Target, the F-93 winged-helix domain-containing protein from Halobacteria: MALVDERKVQVLDYIHDNEPITGYDIASDKDNDIDYTQSYIYDVLGELEDEGMIEVADREPEGRKRVHYQLTENGRLLLEALDRIDP

Starting nanobody (VHH), numbered sequentially like the target: QVQLVESGGALVQPGGSLRLSCAASGFAVRDVNVRWYRQAPGKEREWVAGMLRKSGYRSYEDSVKGRFTISRDDARNTVYLQMNSLKPEDTAVYYCNVFDGSWYWGQGTQVTVSS

Computed backbone of the complex, before any changes:
């Protein structure tokens, strides 16, 4: 994220609250404020990973072997800088 | 020291109901995302249901939506799977599962739906 993008911040917040978490969980939770298409959510996750804000925590060992994401230190620092989480 | 112990599996007739329990120790169930998987004979283990730790959002595999409900009792440190309108294709060993630094599984509990 070269500049702060509010949609990216919403995804980071949700990951912080529920990590480790899959893109499926983010896209499927109808009660969160992240009301975007599933395709858009996966695009945002890819960008956040490329930017070093999230990382793969692990992959599910069985079934679909979904990827579970968590925040990196940089992702946490960004949320702290935006007063979204405490230091 | 993380431990998960499933119980409640039984033989039931089609259309019946069961409630599975997953007693957890070594961590608080409210601090992790919790999941149920199942494994039918000769098949890979497949995800059935999940519940997110903070939001409490519950998600389900398509074939069980409307029939199964995942829930959590933080005071008893236990996860549940209420299974209604059971079908023969629900026959499987059911496992609860968490990720807390590593993947942890219970031993499983057998559910058999047969007339």
């Amino acid at each position: 994220m070269a500049l702060v993008d509010e949609r990216k911040v919403q995804v980071l917040d949700y990951i912080h609250d529920n990590e480790p978490i899959t893109g499926y969980d983010i896209a499927s939770d109808k009660d969160n404020d992240i009301d975007y298409t599933q395709s858009y959510i996966y695009d945002v996750l890819g960008e956040l990973e490329d930017e070093g804000m999230i990382e793969v925590a692990d992959r599910e060992p069985e079934g679909r072997k979904r990827v579970h994401y968590q925040l990196t230190e940089n992702g946490r620092l960004l949320l702290e800088a935006l007063d979204r989480i405490d230091p | 020291q993380v431990q998960l112990v499933e119980s409640g599996g039984a033989l039931v007739q089609p259309g019946g109901s069961l409630r599975l329990s997953c007693a957890a120790s070594g961590f608080a169930v409210r601090d992790v995302n919790v999941r149920w998987y199942r494994q039918a004979p000769g098949k890979e283990r497949e995800w059935v249901a999940g519940m997110l730790r903070k939001s409490g959002y519950r998600s389900y595999e398509d074939s069980v939506k409307g029939r199964f409900t995942i829930s959590r009792d933080d005071a008893r440190n236990t996860v549940y799977l209420q299974m209604n309108s059971l079908k023969p294709e629900d026959t499987a060993v059911y496992y609860c599962n968490v990720f807390d630094g590593s993947w942890y599984w219970g031993q499983g509990t057998q559910v058999t739906v047969s007339s």

All structures and effects on binding are computed, not measured, and reflect how a structure prediction model judges the interface.

## Candidate 1: N33E

N33E puts an acid in the binder's CDR1. The starting design, which is the current lead, has no reliable placement on the target, so N33 has no assignable partners. The change is predicted to hurt. The variant is also unplaced, although added negative charge may suit this acidic target poorly.

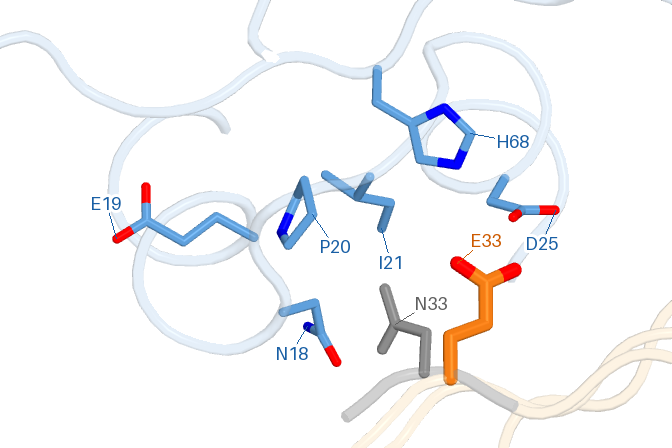
N33E near target N18, E19 and P20, with the old side chain gray, the new one orange and target residues blue. Here and below, any dashes link polar atoms that lie close in one sampled model; some don't hold up in repeat predictions, and the text doesn't count them.

## Candidate 2: R53Q+Y57H

R53Q+Y57H removes a positive charge and shrinks an aromatic ring in CDR2, at positions with unknown contacts. With these swaps, the binder is expected to bind more loosely. Its position remains uncertain, leaving no contacts to explain why.

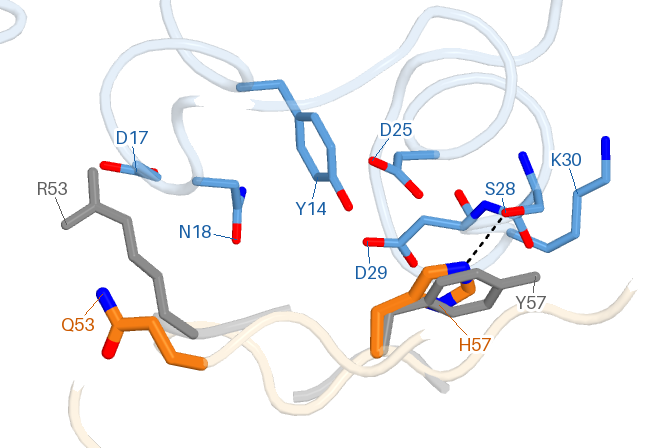
R53Q+Y57H near target N18, S28 and D29.

## Candidate 3: L52N+R53K

L52N+R53K makes one CDR2 residue polar and keeps its neighbor basic; neither has established partners. Following the swaps, the modelled complex is less stable. No dependable binding mode emerges, and the two effects cannot be separated.

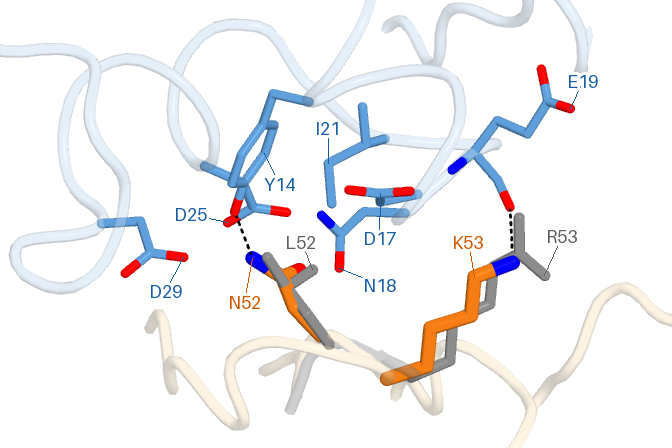
L52N+R53K near target N18, I21 and D25.

## Candidate 4: N33Y+L52G

N33Y+L52G adds a ring to CDR1 and strips a side chain from CDR2, again without known contacts. The pair seems to hurt predicted binding. The placement is too doubtful to suggest a cause.

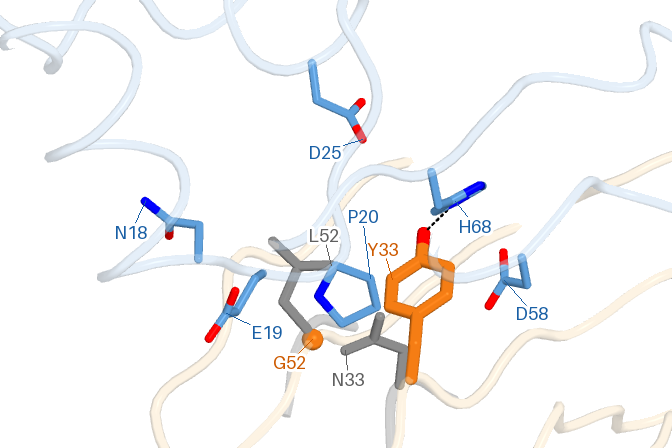
N33Y+L52G near target N18, P20 and D58, with the old binder overlaid on the new pose.

## Candidate 5: R35S+L52S

R35S+L52S replaces a basic CDR1 residue and a hydrophobic CDR2 residue, both without defined partners, with serines. The change is computed to weaken binding. The interface stays unresolved, and the starting design remains the current lead.

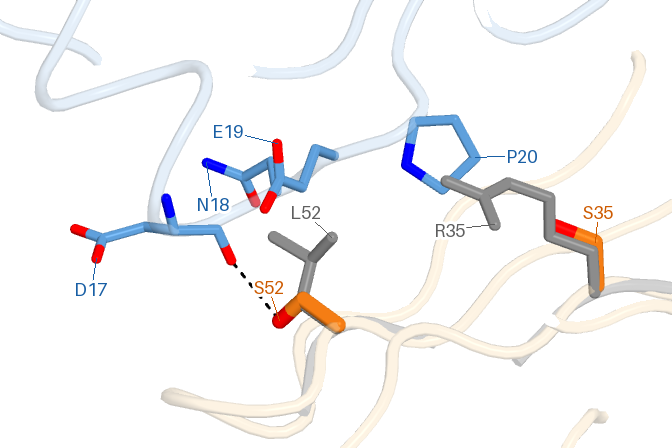
R35S+L52S near target D17, N18 and E19, with the old binder overlaid on the new pose.

## Candidate 6: L52V+R53K

L52V+R53K shortens two CDR2 side chains of unknown contacts while preserving their character. The binder is predicted to bind more tightly, and this becomes the current lead.

A defined interface appears. V52 nestles against target N18, I21 and D25, while K53 touches target N18 and hydrogen-bonds to the E19 backbone. Candidate 3 differs only in having asparagine at 52, which suggests that this spot prefers a compact hydrophobic group.

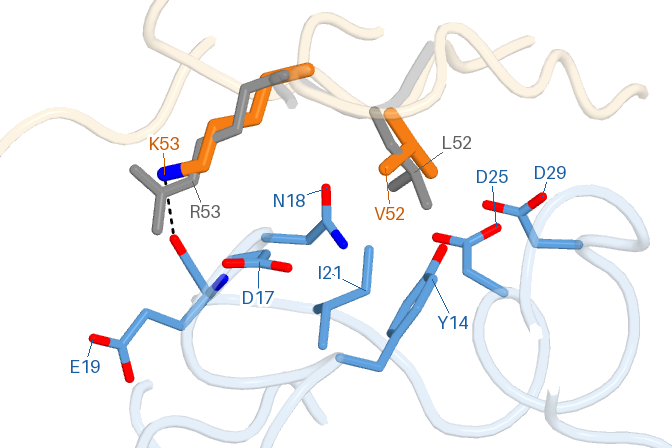
L52V+R53K near target N18, E19, I21 and D25.

## Candidate 7: S59Y+W103H

In S59Y+W103H, CDR2 residue S59 only grazes target Y24 and D25, while CDR3 residue W103 lies against target D58 and H68 and hydrogen-bonds to D58. The predicted complex is far less stable. The binder loses its defined placement, perhaps because histidine covers less surface, tyrosine crowds the interface, or both.

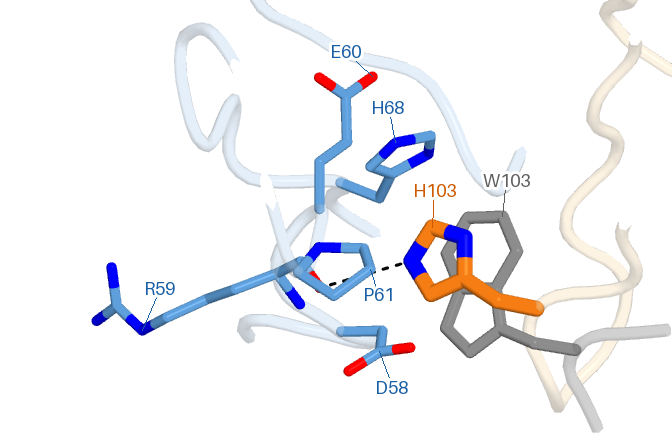
W103H near target D58, E60 and H68.

## Candidate 8: N33D+S55H

N33D+S55H alters two hydrogen-bonding residues: N33 bonds to the target backbone at N18 and P20, and S55, in CDR2, to target D29. The pair seems to hurt modelled binding badly. No reliable pose survives. Aspartate cannot donate hydrogen bonds as asparagine does, a plausible cause, though histidine may contribute.

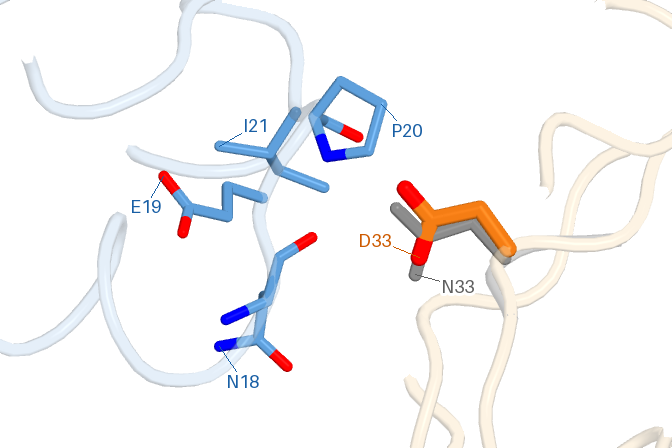
N33D near target N18 and P20, with the variant overlaid on the earlier pose.

## Candidate 9: S55R+Y57W

S55R+Y57W enlarges S55, the partner of target D29, and Y57, which rests on target S28 and D29. The change is predicted to help and is carried forward.

R55 forms a salt bridge with target D29, touches Y14 and N32, and makes backbone-mediated hydrogen bonds with N18 and D31. W57 keeps the tyrosine's partners, hydrogen-bonds to target S28 and reaches K30. Binder F99 gains target D58, while framework Y37 and W47 lose target E60 and R66, respectively. Charge pairing and broader coverage probably outweigh those losses.

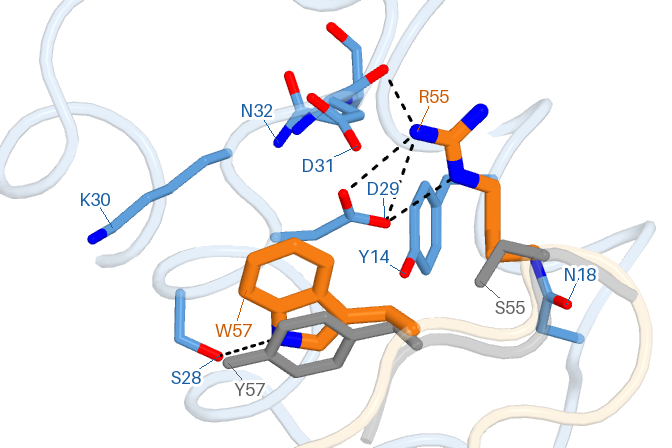
S55R+Y57W near target Y14, S28, D29 and D31.

## Candidate 10: V34P

V34P changes a CDR1 residue with no persistent target contact. The resulting binder is expected to bind more tightly and becomes the current lead.

P34 makes no lasting contact either. However, binder V52 gains target Y14, and binder R35 settles against target E60, though also near the like-charged R66. Proline may act indirectly by restricting the backbone and positioning its neighbors.

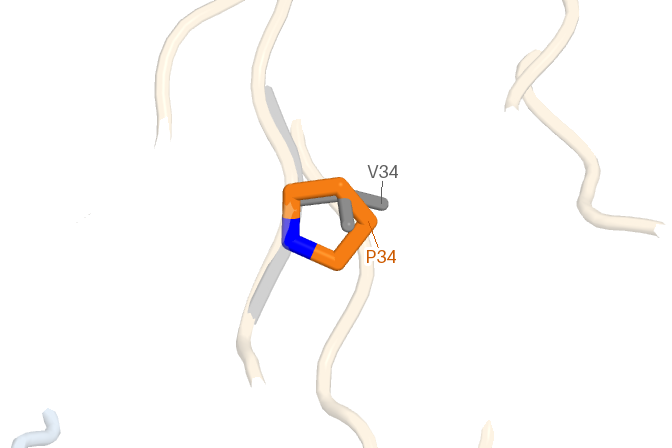
V34P, with no target residue close enough to be drawn.

## Candidate 11: K53R+W57Y

K53R+W57Y restores two starting residues. K53 engages target N18 and the E19 backbone, and W57 spans target S28, D29 and K30. The modelled complex is about equally stable, so the current lead stands.

R53 adds a hydrogen bond to the target's D17 backbone, and binder K54 forms a salt bridge with that aspartate. Y57 bonds to the target's S28 backbone but loses K30. The gains and losses may cancel.

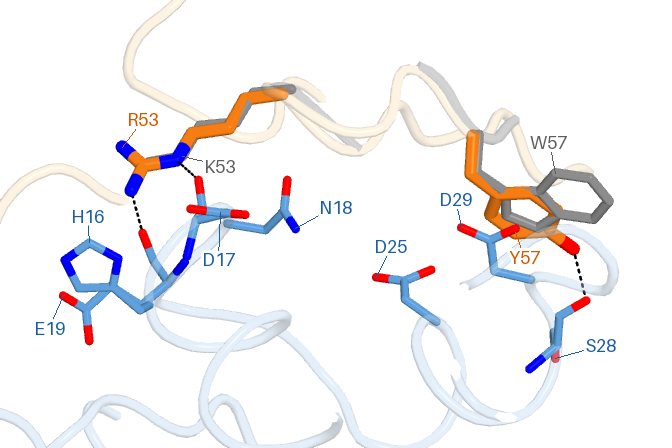
K53R+W57Y near target D17, E19, S28 and D29.

## Candidate 12: R55A+F99Y

R55A+F99Y trims the arginine paired with target D29 and adds a hydroxyl to F99, a CDR3 residue lying against target P20 and D58. The pair seems to help predicted binding, and both swaps are kept.

A55 retains target Y14 and its own backbone's hydrogen bond to N18, but gives up D29 and D31. Y99 has the same partners as phenylalanine. These contacts do not explain the gain, but the salt bridge appears dispensable here.

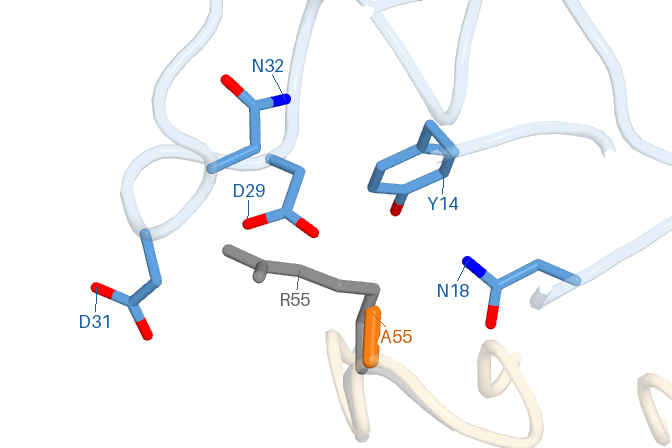
R55A near target Y14, N18 and D29.

## Candidate 13: W103R

W103R replaces a ring that now covers target D58, R59, E60, P61 and H68 and hydrogen-bonds to the R59 backbone. The change is computed to hurt severely. The binder no longer docks reliably. Despite the nearby acids, a flexible positive side chain apparently cannot replace the broad, flat indole.

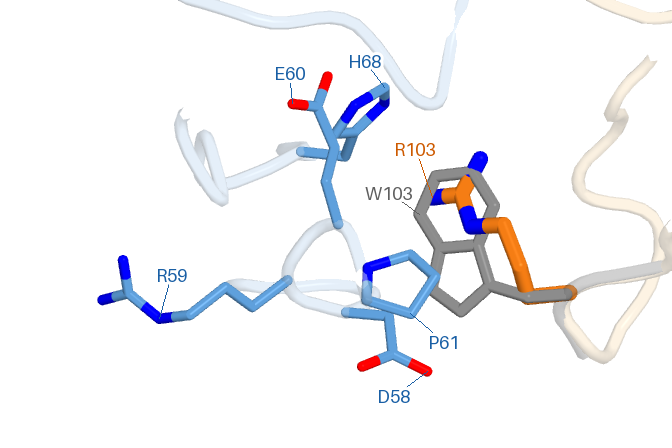
W103R near target D58, E60 and H68, with the variant overlaid on the earlier pose.

## Candidate 14: A55S+W103Y

A55S+W103Y changes A55, which meets target Y14 and N18, and W103, which spans target D58 to P61 and H68. The binder is predicted to bind far more loosely.

S55 hydrogen-bonds to target D29. Y103 keeps target R59, E60 and P61 and bonds to the E60 backbone, but misses D58 and H68. Binder R35, W57 and W105 also lose interactions, while W47 and K54 gain some. The smaller ring is the likelier cause, given candidate 13, but it is not tested alone.

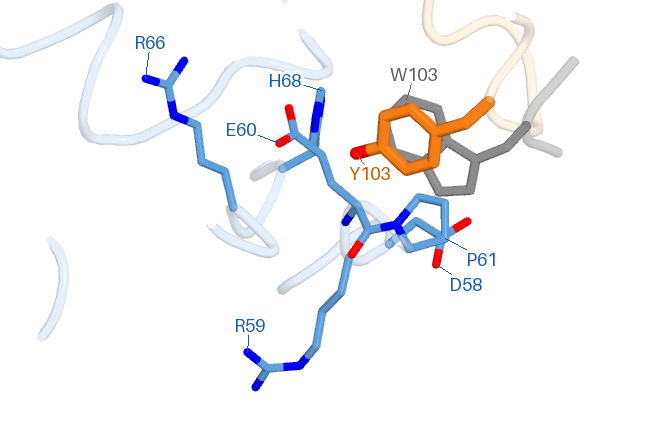
W103Y near target D58, E60, P61 and H68.

## Candidate 15: N33H+Y99W

N33H+Y99W enlarges two residues that meet target P20: N33 bonds to the target's N18 and P20 backbone, and Y99 also touches target D58. The computed complex is much less stable. Its geometry becomes uncertain, possibly because larger rings crowd this shared site.

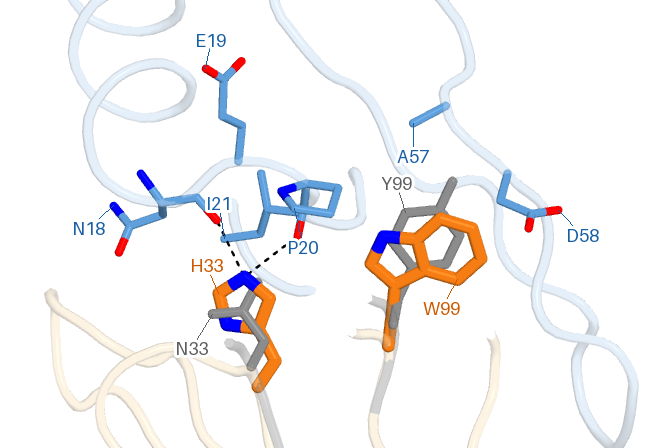
N33H+Y99W near target N18, P20 and D58.

## Candidate 16: A55R+G56R

A55R+G56R places two arginines in CDR2, where A55 meets target Y14 and N18 and G56 has no consistent partner. The pair seems to help modelled binding and joins the current lead.

R55 touches target Y14 and N32 and recovers the D29 salt bridge and D31 backbone bond. R56 only brushes target D31, and binder W57 loses its hydrogen bond to target S28. Extra positive charge plausibly suits this acidic loop, although neither arginine can be credited alone.

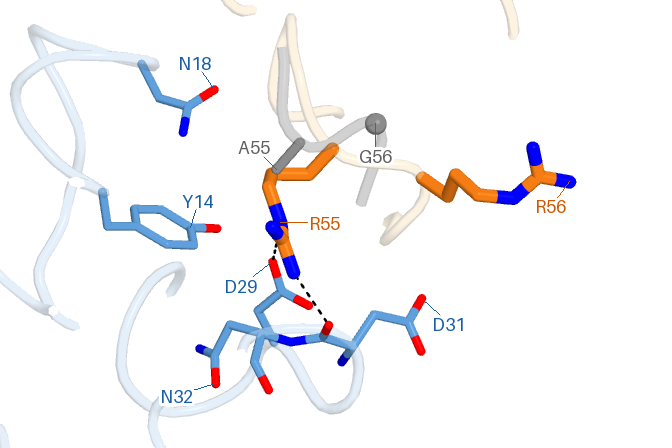
A55R+G56R near target Y14, D29, D31 and N32.

## Candidate 17: K54R+Y99D

In K54R+Y99D, CDR2 residue K54 rests on target D17 and bonds through its backbone to N18, while Y99 covers target P20 and D58. The change is predicted to hurt greatly. The placement is no longer trustworthy. Trading a ring for an acid beside target D58 seems the more disruptive swap, as K54R preserves charge.

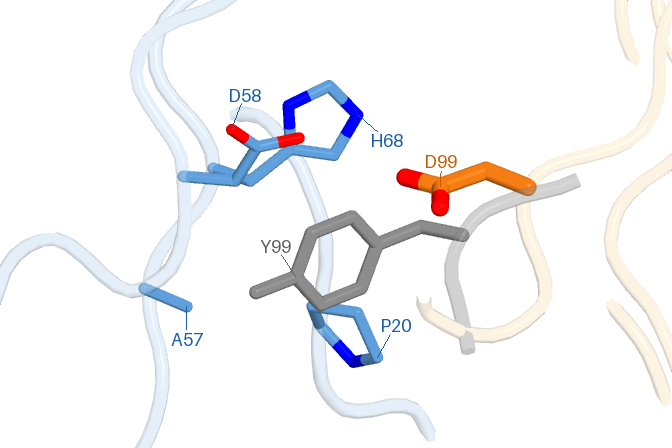
Y99D near target P20, D58 and H68.

## Candidate 18: V52L

V52L adds one carbon to the valine seated among target Y14, N18, I21 and D25. The binder is expected to bind far more loosely. L52 keeps the other partners but loses target I21. Because this swap stands alone, it suggests that valine's short, branched shape matters beyond hydrophobicity.

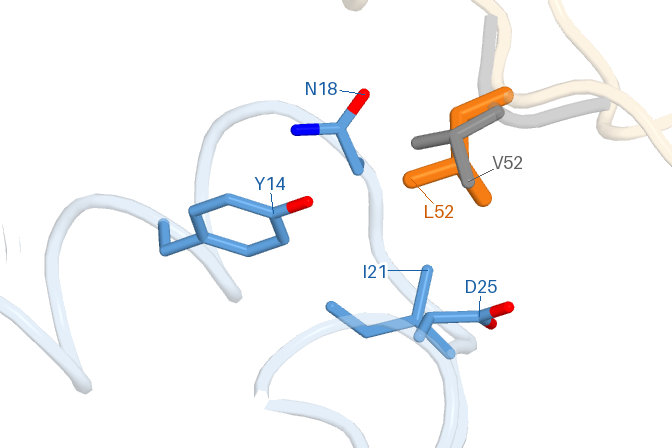
V52L near target Y14, N18, I21 and D25.

## Candidate 19: V52L+K53V

V52L+K53V again lengthens the valine beside target I21 and also replaces K53, which engages target N18 and the E19 backbone. The predicted complex is far less stable, and no clear interface remains. Leucine alone is already costly, and valine at 53 cannot supply a side-chain hydrogen bond.

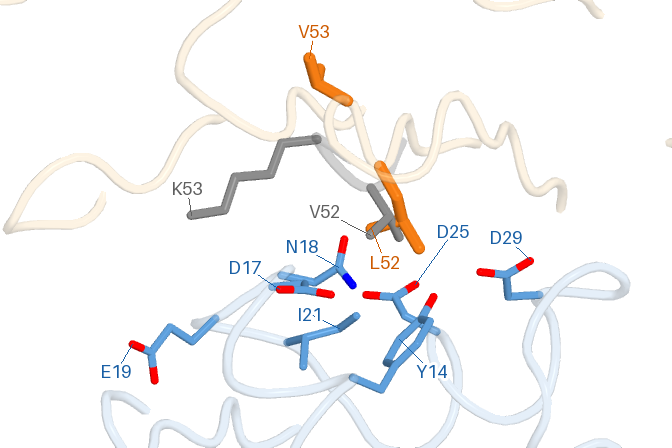
V52L+K53V near target N18, E19 and I21.

## What the predictions favor

The best design is candidate 16, which carries V34P+L52V+R53K+S55R+G56R+Y57W+F99Y. It has a confidently modelled interface and is predicted to bind far better than the start.

Its sequence: QVQLVESGGALVQPGGSLRLSCAASGFAVRDVNPRWYRQAPGKEREWVAGMVKKRRWRSYEDSVKGRFTISRDDARNTVYLQMNSLKPEDTAVYYCNVYDGSWYWGQGTQVTVSS

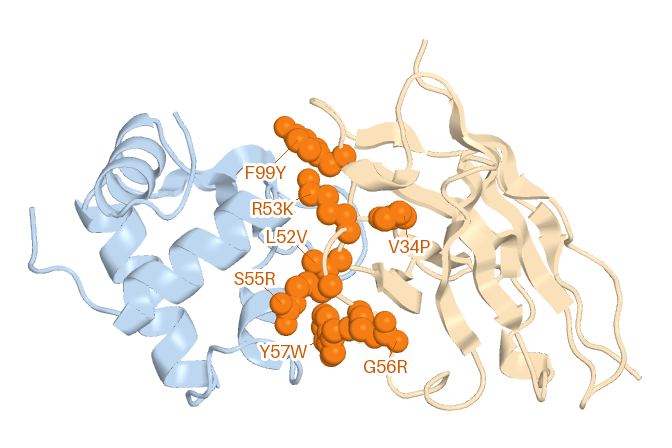
The final complex, with the target pale blue, the binder pale orange and side chains that differ from the start as orange spheres.

Against the target's Y14 to N32 region, the predictions favor compact valine at binder position 52, lysine or arginine at 53, and an aromatic ring at 57. The binder's N33 amide and K54 backbone add hydrogen bonds near target N18. Arginines at 55 and 56 together suit the loop around target D29, although alanine can serve at 55.

On the target's D58 to H68 stretch, they favor binder W103 for broad coverage and tyrosine or phenylalanine at 99, bridging target P20 and D58. Binder R35 pairs with target E60 and hydrogen-bonds to H68, framework Y37, R45 and W105 contact target E62, and proline at 34 appears to help indirectly.

The clearest swaps to avoid are leucine at 52 and arginine at 103. Smaller rings at 103, acids or rings at 33, and aspartate or tryptophan at 99 also appear unfavorable, though mostly on evidence from paired swaps.